# Side-chain changes in a minibinder for a DUF982 protein

A phenylalanine sits on a helix of the target, its greasy ring right beside acidic aspartates. It belongs to a largely helical site on a DUF982 domain-containing protein from an unclassified Chelativorans.

Target sequence, possibly one domain of the protein: MYNPSAKTVLHSVFTGMQIGAWSEPVLIRIGGPGGATDNVDSALEAIQVLVHQWPVHGGALHAEALAICFDVVDGNPDIEAARAAFIAAAEEADILA

Starting binder, 68 residues: SEIEELKLKMDEKLRRAWEELVRELERIIERSEDPEEALRELKAAIKMRFRGMREDFRAFRRMLRQNA

Backbone model:
Amino acid sequence: MYNPSAKTVLHSVFTGMQIGAWSEPVLIRIGGPGGATDNVDSALEAIQVLVHQWPVHGGALHAEALAICFDVVDGNPDIEAARAAFIAAAEEADILA
Amino acid sequence: SEIEELKLKMDEKLRRAWEELVRELERIIERSEDPEEALRELKAAIKMRFRGMREDFRAFRRMLRQNA
């Protein structure tokens, strides 16, 4: 039996769950100009970025996006509002690609 | 400042909760021989842990509003 690493399984689970998957990816560049772009395709993936990868100087829109994305993952159907909130947070942090 | 300390404390709590989730997912993967059961257990763990993180974050936001 093949036993993939935890990183591989986490990626597959997050992708397969599609919790809060929104209509179009949001492109971000964590390192700013010159950094690699990343696609964020869902509220679930957005929470990972907001918690684990967010720049130190996050602000009010960061907190709002995190709250809305948590609500979506818990069952709130307003997925596109979460996407819009995530975009606004990324603009505030200057990481929107 | 007190607000900055609260923000740092919440950041650490969320990061720790994330790390605990990762460790739980690793344990499920290691013990499972049935992919379908493993997937169900992984989804349940993620949902439960994220609900806990959401509750912690809501309490944190309430605390910030009271101190503004």

Every structure and every shift in binding described here comes from a computational assessment of predicted interfaces, not from measurement. Each candidate is made from, and compared with, the reference, meaning the best design so far. Changes always refer to binder residues.

1. Q: What does L25W, in helix 1, do to the starting design? A: It is predicted to destabilize the complex. Binder L25 rests against target L10, whereas the tryptophan candidate cannot be placed reliably on the target. The bulky indole may not fit where leucine does. The starting design remains the reference.

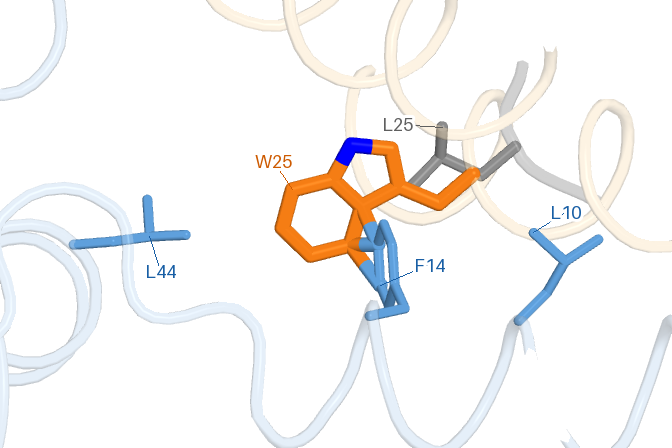
L25W near target L10, F14 and L44, with the old side chain gray, the new one orange and target residues blue. In every panel, a dashed line is a polar contact in that particular model; the text follows the consensus of the predictions, so the two can differ.

2. Q: How does the charge reversal R15E, in helix 1, fare? A: Predicted binding is about the same. Arginine and glutamate each hydrogen-bond to target H52. Histidine can act as donor or acceptor, which may explain why either partner serves. The change is not kept.

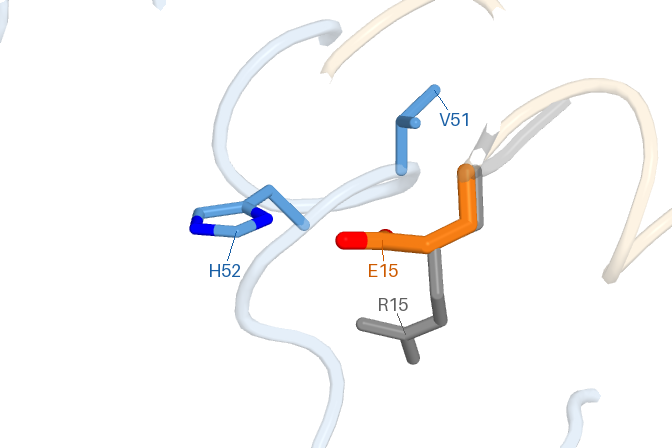
R15E beside target V51 and H52.

3. Q: What follows from pairing W18H in helix 1 with F50I in helix 2? A: Predicted binding is much weaker. In the reference, binder W18 lies against target F14 and Q48, and binder F50 meets target F14, L44, I47 and V73. The candidate has no dependable bound arrangement. Shrinking both side chains probably removes nonpolar packing, but neither change can be blamed alone, and both are dropped.

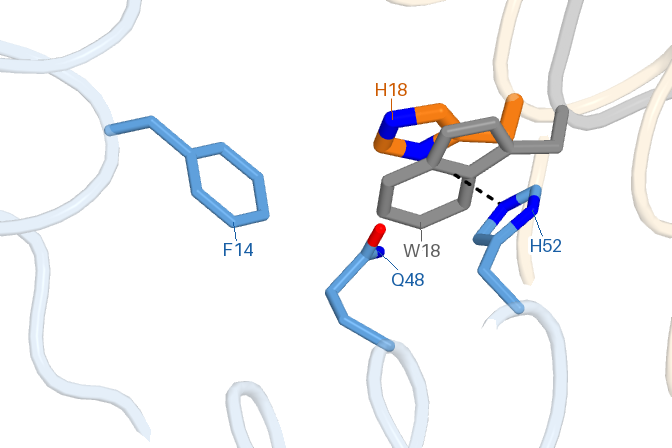
W18H with target F14, Q48 and H52.

4. Q: What about I29V in helix 1 together with K43E in helix 2? A: Predicted binding hardly moves, so the reference stands. Binder I29 touches target A6 and V9, and valine keeps only V9. Binder K43 leans on target M17, while glutamate just grazes target V13 and M17. These peripheral contacts seem to tolerate trimming.

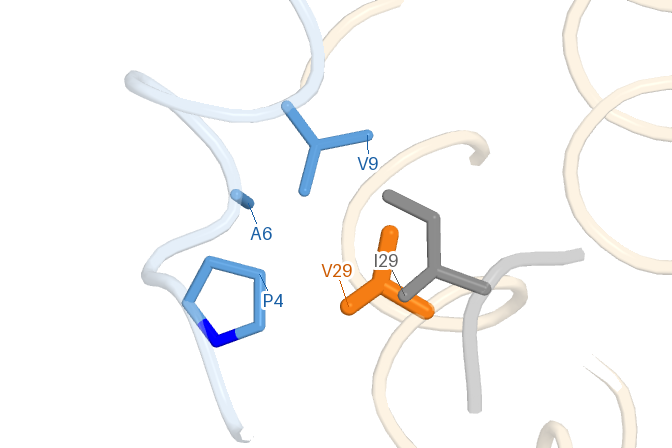
I29V near target P4, A6 and V9.

5. Q: How does the complex respond to M53E, in helix 2? A: The change is predicted to destabilize it greatly and is discarded. Binder M53 lies against target V51 and F70; with glutamate, the binder's placement becomes uncertain. A likely reason is the cost of stripping water from a charge to put it between nonpolar side chains.

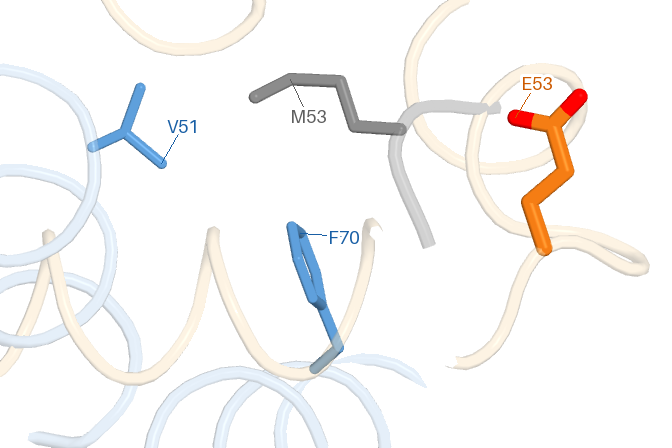
M53E near target V51 and F70, with the candidate laid onto the reference's pose.

6. Q: What is the effect of L42A, in helix 2? A: The predicted stability of the complex is essentially unchanged. Binder L42 presses on target V13, whereas alanine only brushes target V9 and V13. Binder L39 picks up a contact with target V13, perhaps compensating. The reference keeps its leucine.

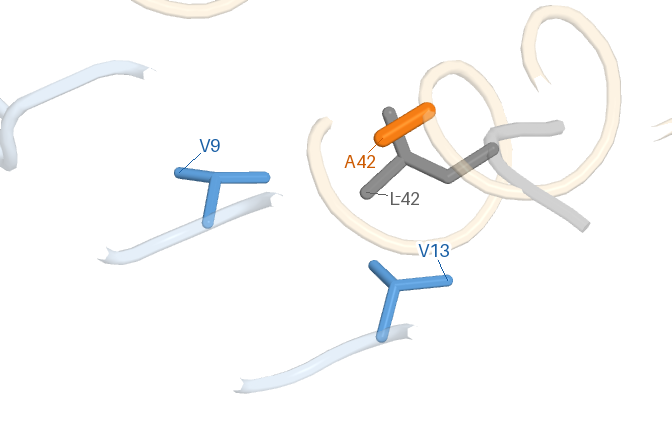
L42A beside target V9 and V13.

7. Q: What happens with F50W, in helix 2? A: Predicted binding is weaker, and no trustworthy docked structure emerges. The nonpolar patch around binder F50, formed by target F14, L44, I47 and V73, may have too little room for a larger ring system. The change is left behind.

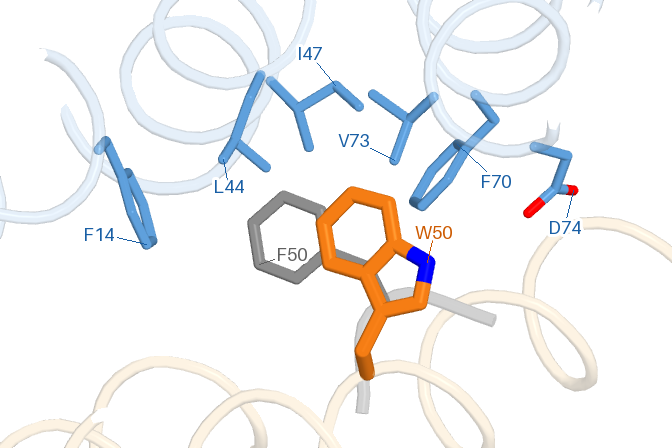
F50W among target F14, L44, I47, F70, V73 and D74.

8. Q: How does R51W, in helix 2, compare with the reference? A: It is predicted to destabilize the complex and is not adopted. Binder R51 forms a salt bridge with target D74, which neutral tryptophan cannot do. That loss is a plausible cause, although the candidate's position is too uncertain to reveal new contacts.

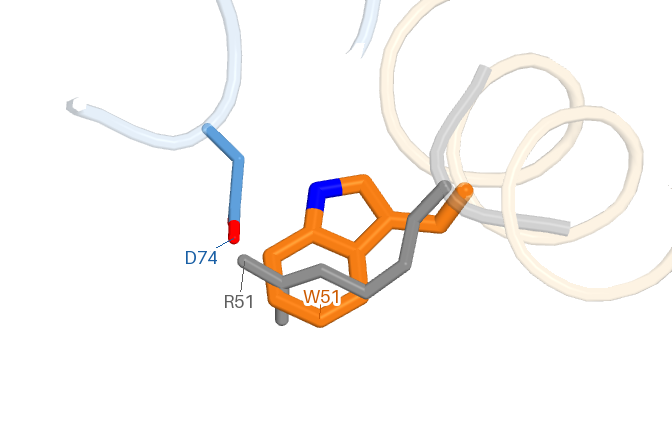
R51W beside target D74.

9. Q: What does E33G do in the loop between the binder's helices? A: It leaves predicted binding about level. Neither glutamate nor glycine holds a steady contact with the target, and any added flexibility appears to matter little. The reference stays.

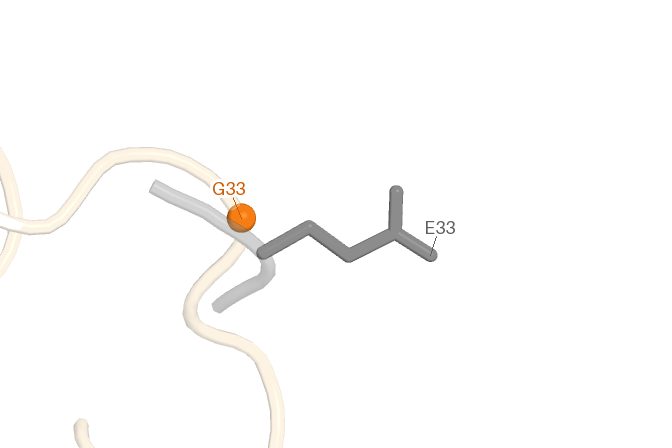
E33G, with no target residue close enough to draw.

10. Q: What comes of I29L in helix 1 plus F57H in helix 2? A: The pair is predicted to stabilize the complex. Binder position 29 shifts from target A6 and V9 to V9 and L10. Binder H57 keeps the phenylalanine's contacts with target A63, L66, A67 and F70. Leucine's branching may fit better, or a smaller, more polar ring may suit that patch, but their contributions cannot be separated. This candidate becomes the reference.

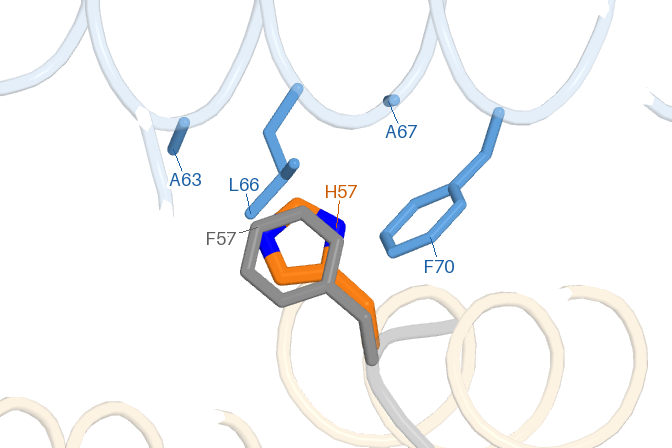
F57H against target A63, L66, A67 and F70.

11. Q: How does E30A, in helix 1, fare? A: There is no appreciable change in predicted binding. Neither side chain engages the target consistently. Elsewhere, binder L14 loses its contact with target V51 at no evident cost. The change is not carried forward.

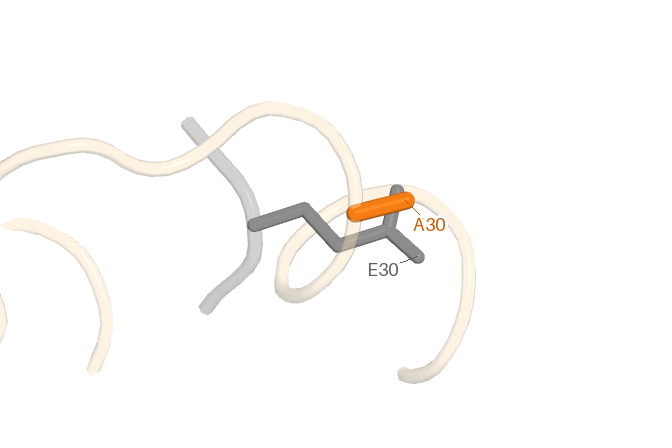
E30A, with no target residue within drawing range.

12. Q: What results from L25A in helix 1 with M53P in helix 2? A: Predicted binding is far weaker, and the pair is rejected. The binder sits differently on the target. Its A25 still reaches target L10, but P53 gives up the methionine's hold on target V51 and F70. Proline lacks the backbone hydrogen-bond donor a helix needs, making it a reasonable suspect, though alanine may contribute.

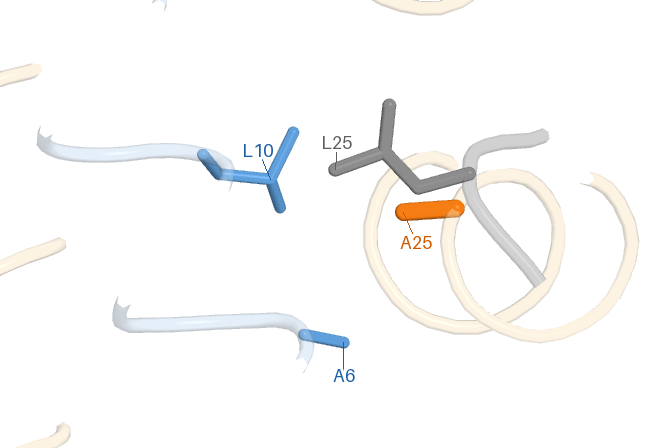
L25A near target A6 and L10, with the old binder laid onto the new pose.

13. Q: What does M53L do on its own? A: This change is predicted to destabilize the complex. Leucine retains target F70 but loses target V51, while binder V22 gains a contact with target L10. Nonpolar character alone seems insufficient here: methionine's longer, unbranched chain may be what spans the gap. M53 stays.

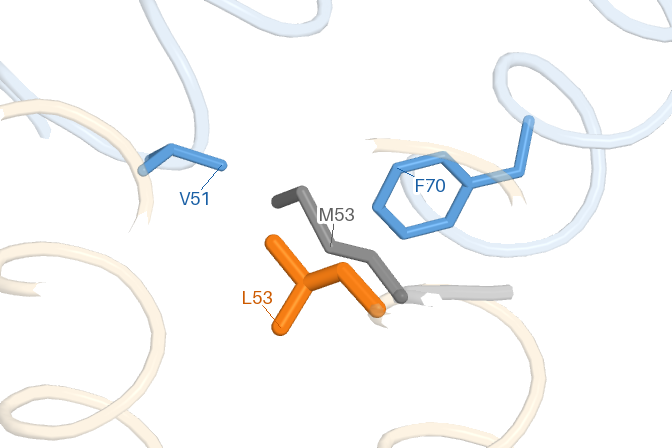
M53L with target V51 and F70.

14. Q: What is the effect of F50L, in helix 2? A: Predicted binding is much stronger. In the current reference, binder F50 sits against target L44, I47, F70 and V73, which leucine only skims. Binder L8 also gains a contact with target H57. The lighter local contacts do not explain so large a gain, though a smaller side chain might let the helices settle more comfortably. F50L enters the reference.

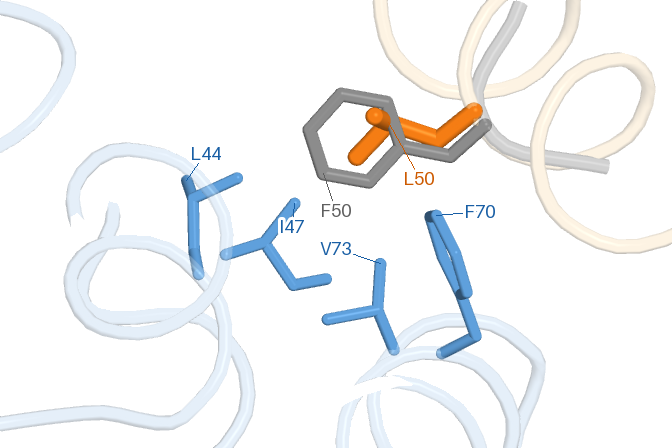
F50L among target L44, I47, F70 and V73.

15. Q: What happens with L39H, early in helix 2? A: It is predicted to stabilize the complex. Binder L39 has no lasting target contact, whereas histidine lies against target M17, and rings often pair well with methionine's sulfur. Binder E19 gains a hydrogen bond to target H52, binder I46 reaches target L44, and binder L50 settles on target V73, while binder L25 leaves target L10. The benefit may therefore be spread across the interface. This candidate is the new reference.

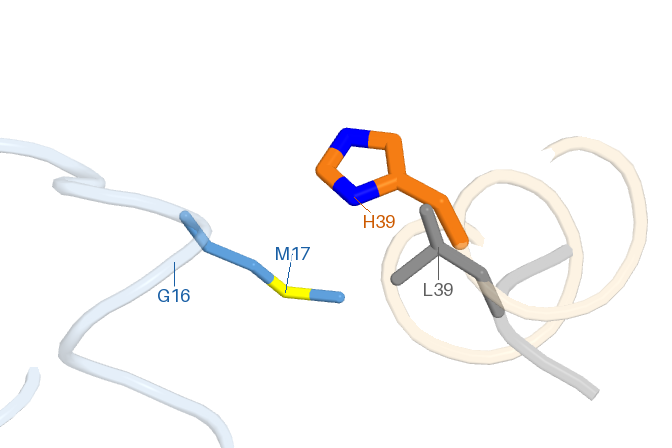
L39H beside target G16 and M17.

16. Q: How does the charge reversal E36R, in helix 2, compare? A: Predicted binding stays much as it is. Neither residue has a stable partner on the target, which probably makes the charge unimportant. The reference is retained.

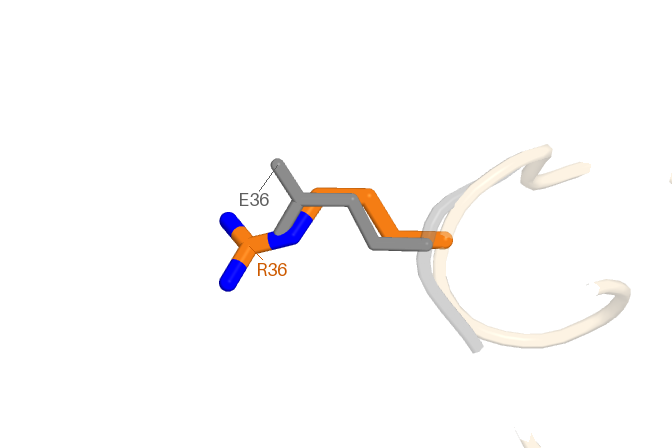
E36R, with no target residue near enough to show.

17. Q: What follows from L14F in helix 1 with I46V in helix 2? A: Together they are predicted to destabilize the complex severely. Binder position 14 keeps target V51 and adds L66 and F70, while position 46 keeps target M17 but trades target L44 for target F14. Binder K7 gains a hydrogen bond to the backbone of target G58, and binder L25 meets target V13. However, packing is lost between binder R15 and target H52, and between binder R54 and target D74. The redistributed bulk may disturb the fit, but neither change is isolated. Both are dropped.

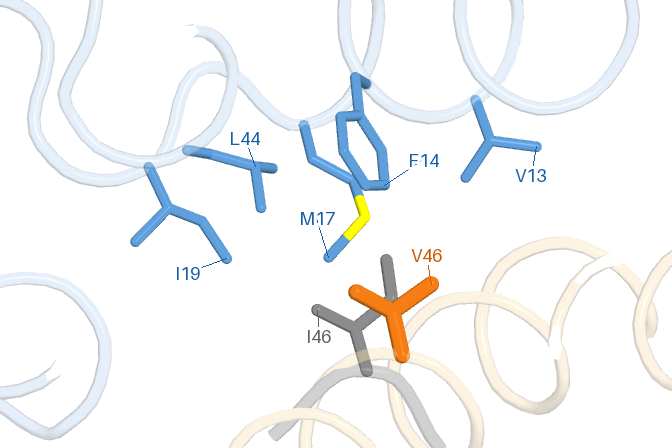
I46V near target V13, F14, M17, I19 and L44.

The best design overall is candidate 15, which carries I29L, L39H, F50L and F57H. Its predicted binding is much stronger than that of the starting design, and its interface is modelled with confidence.

Final sequence: SEIEELKLKMDEKLRRAWEELVRELERILERSEDPEEAHRELKAAIKMRLRGMREDHRAFRRMLRQNA

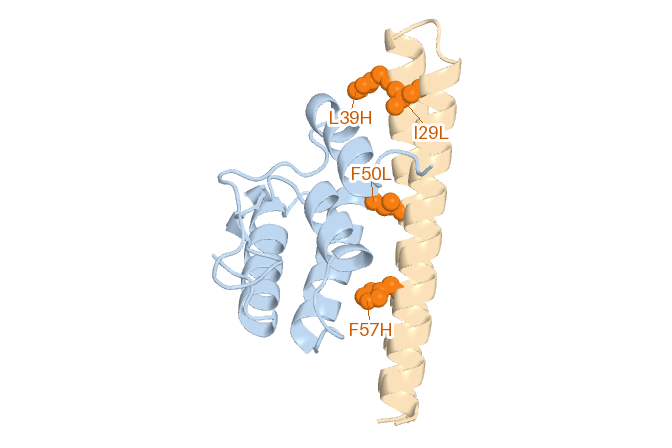
The final complex, with the target pale blue, the binder pale orange and side chains that differ from the start as orange spheres.

What does this target want from a binder? The predictions favor a nonpolar core of carefully sized side chains. On helix 2, that means methionine at 53 spanning target V51 and F70, and leucine at 50, in preference to phenylalanine or tryptophan, by target V73. On helix 1, binder W18 covers target F14, I47, Q48, V51 and H52, and binder L14 meets target V51, although neither is changed alone.

Around this core, the favored design gathers binder H39, L42, K43 and I46 about target M17, with histidine preferred to leucine at 39. The ring of binder H57, introduced together with L29, lies on target A63, L66, A67 and F70. Binder arginines 51, 54 and 61 form salt bridges with target D74, D71 and E64, respectively.

The predictions argue against tryptophan at 50 or 51, against glutamate or leucine at 53, and against the pairs W18H with F50I, L25A with M53P, and L14F with I46V. Binder positions 30, 33 and 36 make no steady target contact and tolerate the changes tried. Overall, the predictions appear to favor side chains that fit the site over those that simply touch more of it.